User: The target is the organic solvent tolerance-like N-terminal domain-containing protein from Hyphomicrobiales.

Target sequence: MHNVLRQLFLIIIFACSVSTQSISSEKIKSFFSNSALNIESSSLEIIDSEKNAIFKGQVRIVNEDALLATDNLILHYSFDDITGDIQVEKITCEGNVLIEYENQVITSLNAVYDARANQLVFSDDVIISRDEGNAIKADKVSVDLNTMRIKMDSKSRVKAFITPNN

Starting minibinder: MKDLSPKAQYIVILLAFGGRVRLSPESRKIYRERRQALIEAGKSDDEVEDATFEIATLLSIRDYNN

Modelled complex:
Amino acid sequence: MHNVLRQLFLIIIFACSVSTQSISSEKIKSFFSNSALNIESSSLEIIDSEKNAIFKGQVRIVNEDALLATDNLILHYSFDDITGDIQVEKITCEGNVLIEYENQVITSLNAVYDARANQLVFSDDVIISRDEGNAIKADKVSVDLNTMRIKMDSKSRVKAFITPNN
Amino acid sequence: MKDLSPKAQYIVILLAFGGRVRLSPESRKIYRERRQALIEAGKSDDEVEDATFEIATLLSIRDYNN
């Protein structure tokens, strides 16, 4: 349940053949060259004082199961300087958000993942589509990743275009 | 691989691991010992942070490979 984020953004089946007794920068380079994860952006800036990593410009994050695309992505992380552990606290996507996972496509202007709430929120011109022309349009879509419950809100009306197929 | 900073490398690993990296108990022991050694050597807070990000990066790859 806690790892559902990996299934939505970054599901990585990763084989790394680093097999030495010592750890070096060569092992790091081998890891990155063998990774199934592909991350592209125009720039990456890390702001230590705010614990943010900012990916700017045609951001694309791709693995074998999923694609995330957006104009800008801000990763808010926490680093435990005693244990060395690191985790995502929040991911903010700004501009032209596109998520593809299996037969599902989600587009919006903005998206926010909140790790503590385990919640994914899409806002502004949200469209959720499936492969047979079923689509839902809303101003805001919230997904509870623990239960997979979806809440949809609109200032005027939530619109659903459903072609029954069961 | 491009010359990513240790922090950038760990951030990429964080994303590749699905948003969470926990070091194994053995790796946490090594991490703490290395961090303490840097502090006792009088390294600045920034120097300790940079070095510990690099150490955590290497240990996370080692843990993944068993």

All structures and binding effects here come from a model's predictions, not from measurements.

What does the binder mutation p.Val12Ile do?

Expert: Val12, in helix 1, rests against target Phe32 and Ile39. The mutation brings a predicted gain and becomes the baseline. In a shifted pose, Ile12 meets target Ile39 and Phe55, so its extra carbon probably fills this hydrophobic patch better.

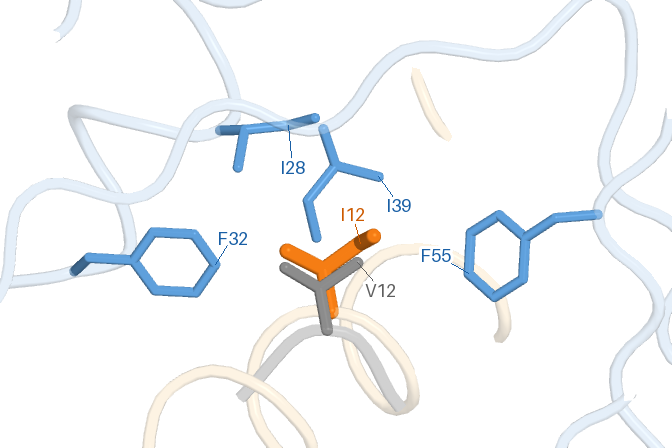
p.Val12Ile, with the old side chain gray, the new one orange, and target Phe32, Ile39 and Phe55 blue. Throughout, dashed lines are the polar contacts of just the one model drawn; some don't hold up in repeat predictions, and the text doesn't count them.

User: What about p.Leu23Ala + p.Arg28Met + p.Glu49Asp?

Expert: Loop residue Leu23 touches target Gly84, Arg28 in helix 2 bonds to target Thr83 and Asp85, and Glu49 in helix 3 pairs with target Lys51. Predicted binding is far weaker. No reliable pose emerges, and the three effects cannot be separated.

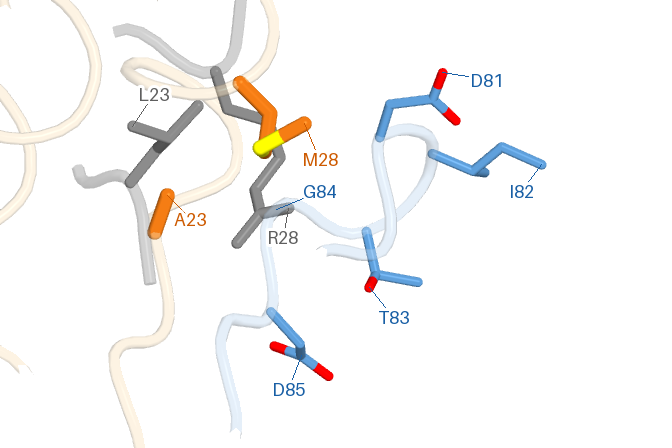
p.Leu23Ala + p.Arg28Met near target Thr83, Gly84 and Asp85.

User: And p.Glu49Arg?

Expert: This removes the salt bridge to target Lys51. The design ranks lower. Arg49 puts a positive charge near that lysine, and repulsion likely outweighs the contacts gained elsewhere.

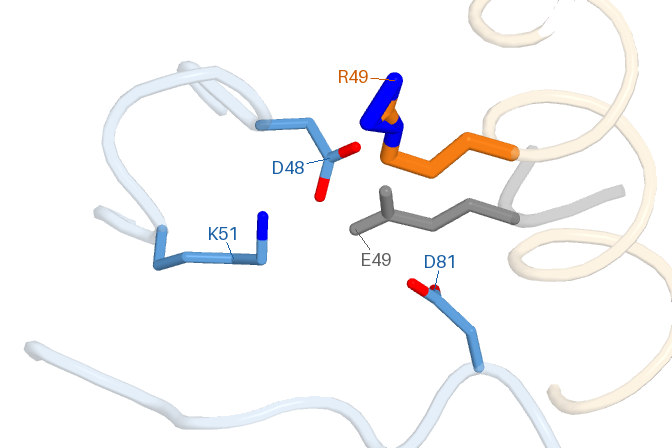
p.Glu49Arg with target Asp48, Lys51 and Asp81.

User: How does p.Phe53Ile fare?

Expert: Phe53, in helix 3, lies against target Tyr77 and Phe79. The predicted loss is large. The pose moves and Ile53 reaches only Phe79, suggesting that a broad ring is needed to span both aromatics.

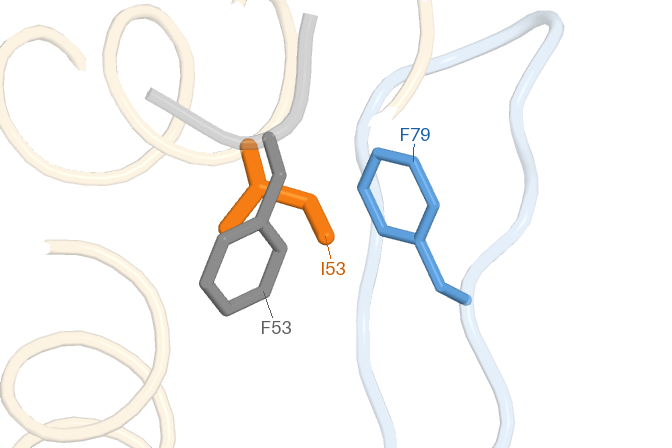
p.Phe53Ile by target Phe79, with the old binder laid onto the new pose.

User: What happens with p.Leu14Tyr?

Expert: Leu14, in helix 1, nestles against target Ile86, Gln87 and Val88. Predicted affinity is much lower, with no dependable pose. Tyrosine may be too bulky or polar to fit against this strand.

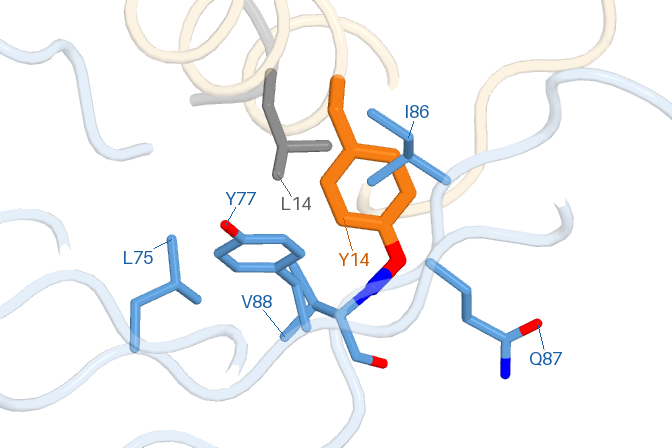
p.Leu14Tyr among target Leu75, Tyr77, Ile86 and Val88.

User: And p.Lys7Ala?

Expert: Lys7, in helix 1, forms a salt bridge with target Asp48. The modelled interaction gets weaker. The binder shifts and Ala7 only grazes target Ile46, so the missing charge pair is the likely cost.

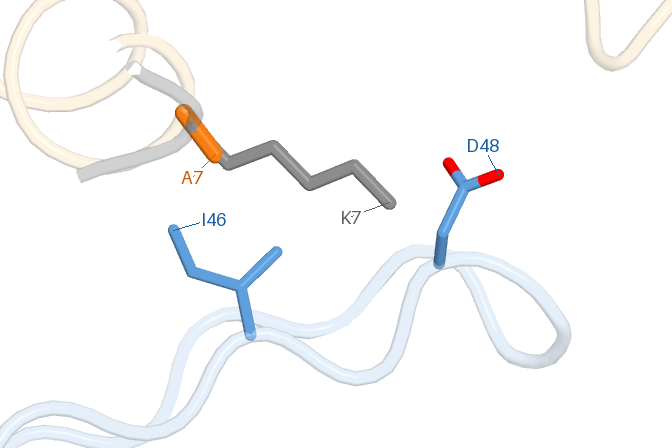
p.Lys7Ala beside target Ile46 and Asp48.

User: What does p.Tyr64Phe change?

Expert: Tyr64, in helix 3, touches target Phe32. Predicted binding is about the same, and the baseline stays. Phe64 has no lasting target contact, so neither that contact nor the hydroxyl seems essential.

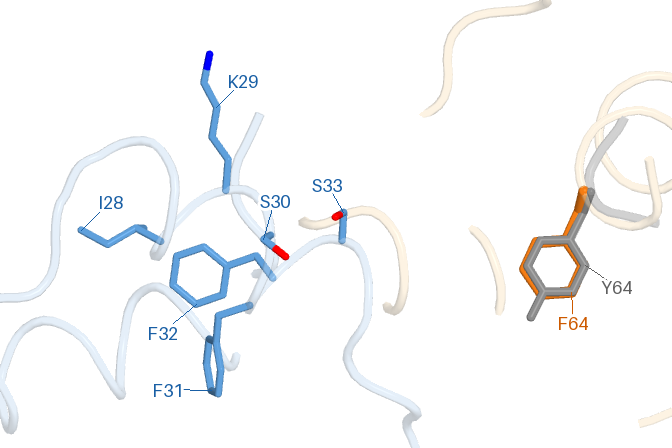
p.Tyr64Phe near target Ile28, Phe31 and Phe32.

User: And p.Tyr64Glu at the same position?

Expert: An acid now replaces the ring beside target Phe32. This ranks far lower. Glu64 holds no steady contact, and the pose changes. Since phenylalanine loses the same contact harmlessly, the new charge or missing ring may be responsible.

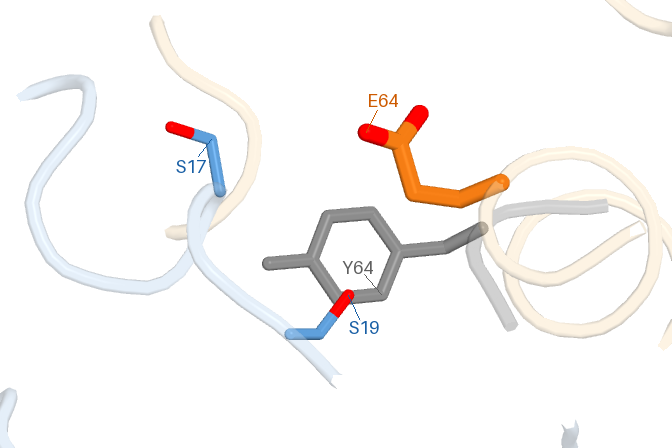
p.Tyr64Glu with target Ser17 and Ser19, the old binder overlaid on the new pose.

User: What about p.Gly18Ile + p.Thr52Leu + p.Tyr64Ile?

Expert: Loop residue Gly18 brushes target Phe14, Thr52 in helix 3 skims target Phe79 and Asp81, and Tyr64 meets target Phe32. The step gives a large predicted loss. Ile18 reaches target Leu8 and Ile91, Leu52 leans on Phe79, and Ile64 has no steady partner. The shifted binder loses contacts with target Phe32, Ile86 and Gln87, which may outweigh those additions.

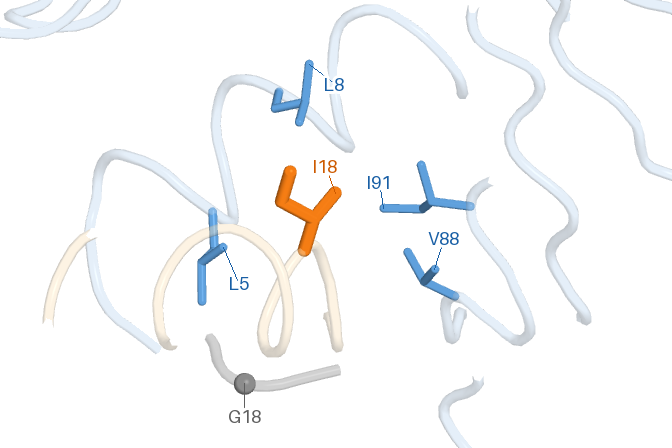
p.Gly18Ile near target Leu8 and Ile91, the old binder overlaid on the new pose.

User: And p.Ile13Phe + p.Gly18Trp + p.Ala56Gln?

Expert: Ile13 in helix 1 has no steady partner, Gly18 brushes target Phe14, and Ala56 in helix 3 sits against target Phe79 and Gly84. The modelled interaction gets much weaker, and the pose is uncertain. All three add bulk, so crowding is plausible.

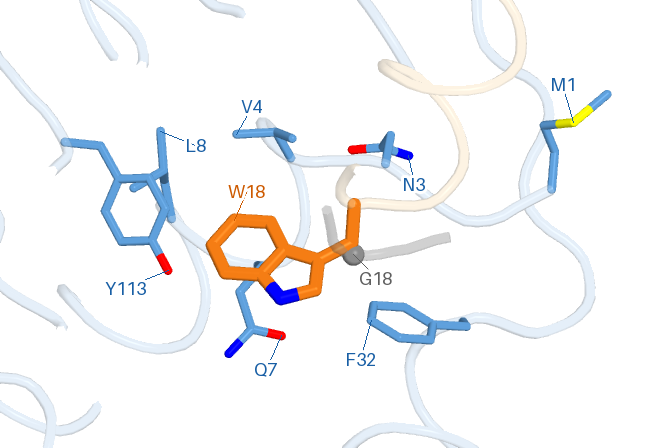
p.Gly18Trp with target Val4, Gln7 and Leu8.

User: How about p.Tyr10Glu + p.Leu15Gln + p.Ala56Lys?

Expert: In helix 1, Tyr10 touches target Ile86 and Leu15 covers target Phe55 and Leu75, while Ala56 in helix 3 meets target Phe79 and Gly84. Predicted affinity is far lower, with no trustworthy pose. These polar replacements probably suit the greasy surface poorly.

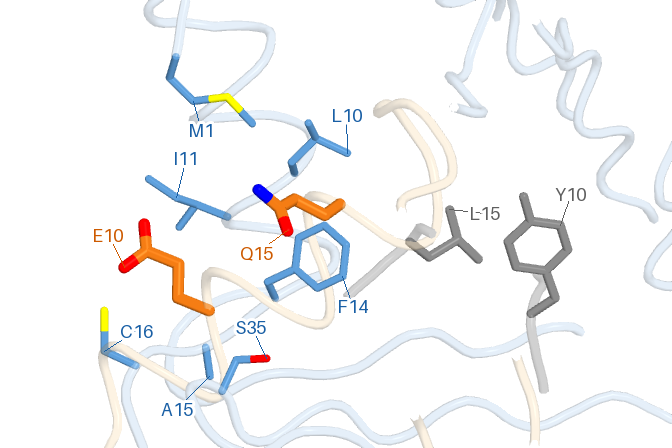
p.Tyr10Glu + p.Leu15Gln laid onto the earlier pose, with target Leu10, Ile11 and Phe14.

User: What comes of p.Glu49Arg + p.Thr52Ser + p.Glu54Asp?

Expert: All lie in helix 3: Glu49 pairs with target Lys51, Thr52 skims target Phe79 and Asp81, and Glu54 has no steady partner. Predicted binding is stronger, making this the baseline. In a shifted pose, Arg49 meets Asp81 and Ser52 settles on Phe79, while Asp54 stays free. Binder Arg35 gains a salt bridge to Asp81, and binder Leu23 a backbone hydrogen bond to target Asp85. Arg49 alone ranks lower, so its companions may enable a pose that accommodates it.

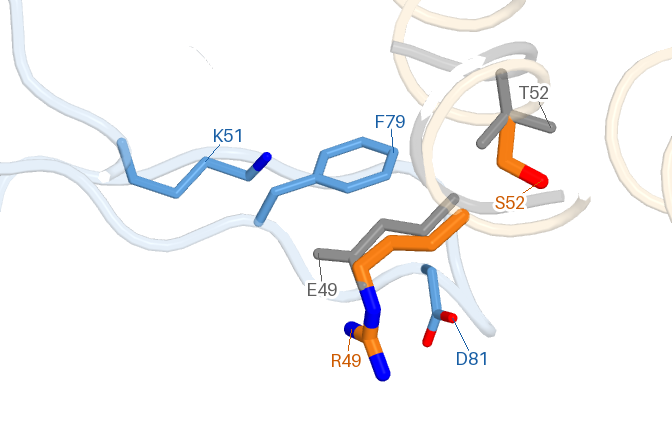
p.Glu49Arg + p.Thr52Ser with target Lys51, Phe79 and Asp81.

User: And p.Asp50Ala?

Expert: Asp50, in helix 3, makes no lasting target contact. The variant ranks higher and is the new baseline. Ala50 makes none either, so local contacts do not explain the result. Elsewhere, binder Gly18 gains a backbone hydrogen bond with target Val4, and binder Tyr64 leaves target Phe32.

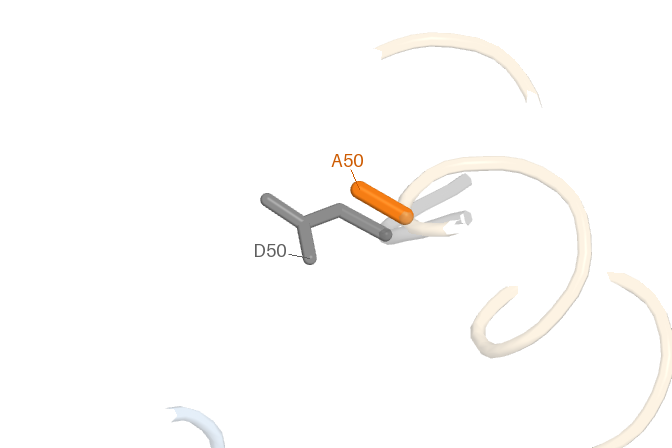
p.Asp50Ala, with no target residue close enough to draw.

User: What about p.Leu15Asn + p.Arg22Tyr + p.Phe53Leu?

Expert: Leu15 contacts target Ile39, Phe55 and Leu75, loop residue Arg22 lies against target Asp85, and Phe53 spans target Tyr77 and Phe79. A large predicted loss follows, without a reliable pose. Polarity at 15 and losing the ring at 53 are both plausible causes, though neither is isolated.

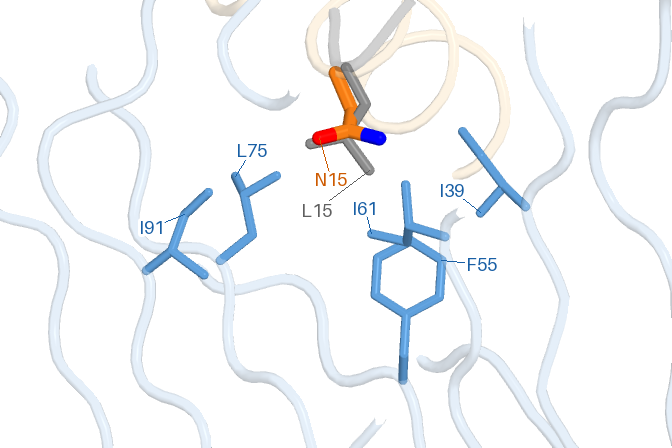
p.Leu15Asn laid onto the earlier pose, with target Ile39, Phe55 and Leu75.

User: How does p.Ile11Leu do?

Expert: Ile11, in helix 1, fits among target Ile46, Ala53, Phe55 and Tyr77. Predicted binding is much weaker. Leu11 keeps Ile46 and Tyr77 but trades Ala53 and Phe55 for target Leu75 as the pose moves. The two side chains are the same size, so shape apparently matters.

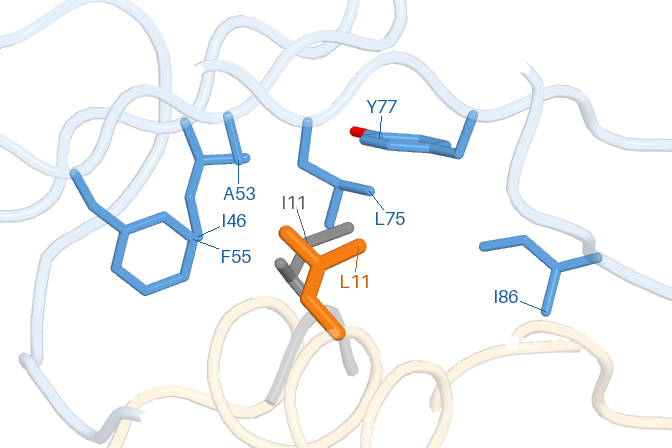
p.Ile11Leu among target Ile46, Ala53, Phe55, Leu75 and Tyr77.

User: And p.Lys7Ala + p.Tyr10Phe + p.Ser52Met?

Expert: Lys7 engages target Ile46 and Asp48, Tyr10 touches target Ile86, and Ser52 rests on target Phe79. The design ranks far lower. In an altered pose, Ala7 keeps Ile46, Phe10 keeps Ile86, and Met52 hardly reaches Phe79. The lost Asp48 salt bridge probably contributes, given the result for p.Lys7Ala alone.

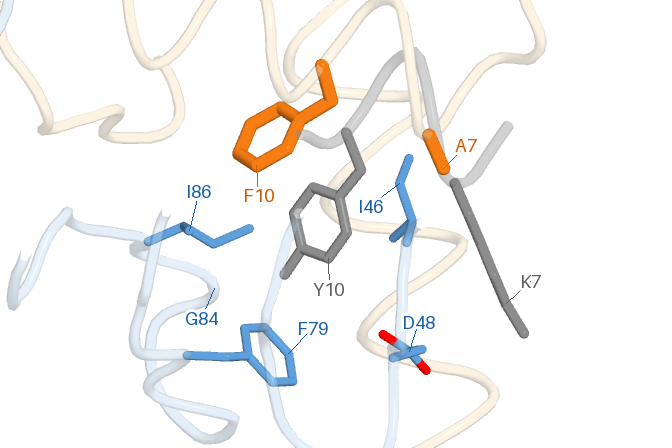
p.Lys7Ala + p.Tyr10Phe near target Ile46, Asp48 and Ile86.

User: What of p.Ile11Ala + p.Arg22Lys + p.Ser52Thr?

Expert: Ile11 fills its hydrophobic pocket, Arg22 meets target Asp85, and Ser52 meets target Phe79. Predicted affinity is much lower. Lys22 retains its partner, but Ala11 and Thr52 make only glancing contacts, and binder Asp54 nears the like-charged target Asp48. An underfilled pocket may be part of the cause.

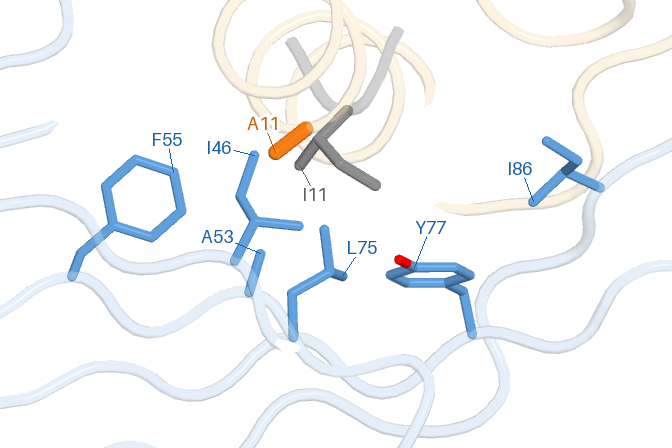
p.Ile11Ala among target Ile46, Ala53, Phe55 and Tyr77.

User: And p.Arg20His?

Expert: Loop residue Arg20 lies along target Gln87. The modelled interaction gets weaker. His20 still touches Gln87, so the cost may be indirect: binder Leu4 and Ile12 lose target Phe31, and Ile12 also loses target Phe32.

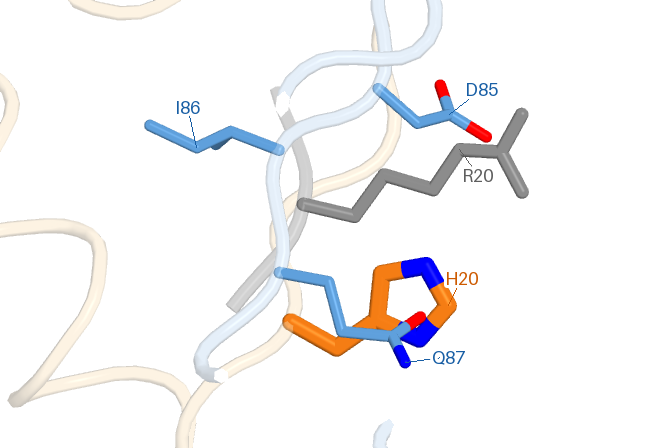
p.Arg20His beside target Asp85, Ile86 and Gln87.

User: Which design ranks highest overall?

Expert: The one carrying p.Val12Ile + p.Glu49Arg + p.Asp50Ala + p.Thr52Ser + p.Glu54Asp. It ranks far above the start, with a confidently predicted interface.

Final sequence: MKDLSPKAQYIIILLAFGGRVRLSPESRKIYRERRQALIEAGKSDDEVRAASFDIATLLSIRDYNN

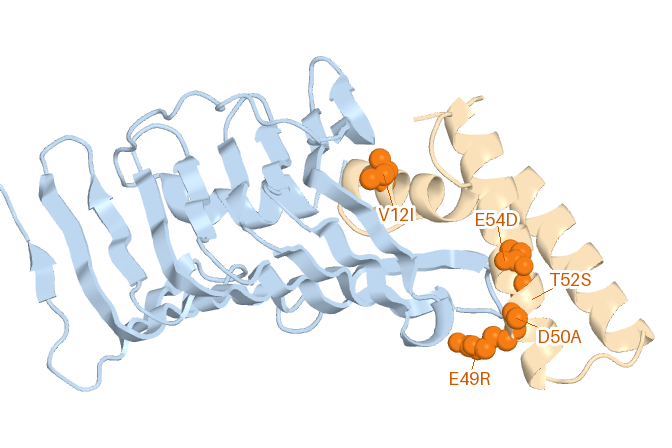
The final complex, with the target pale blue, the binder pale orange and the mutated side chains as orange spheres.

User: What does this target want from a binder?

Expert: The predictions favor a closely fitted aliphatic face on helix 1, made of Ile11, Ile12, Leu14 and Leu15, against the target's hydrophobic strands, with Lys7 pairing with target Asp48. The following binder loop forms backbone hydrogen bonds to target Asp85, Ile86 and Val88, while Arg28 and Arg35 in helix 2 pair with target Asp85 and Asp81.

On helix 3, they favor aromatic Phe53 across target Tyr77 and Phe79, alanine over aspartate at 50, an aromatic ring at 64, and probably small residues at 52 and 56. Arg49 is favored only alongside Ser52 and Asp54.

They argue against reshaping Ile11, tyrosine at 14, histidine at 20 and glutamate at 64. Polar residues at 15 and bulk at Gly18 also look best avoided, though that evidence comes only from combined mutations.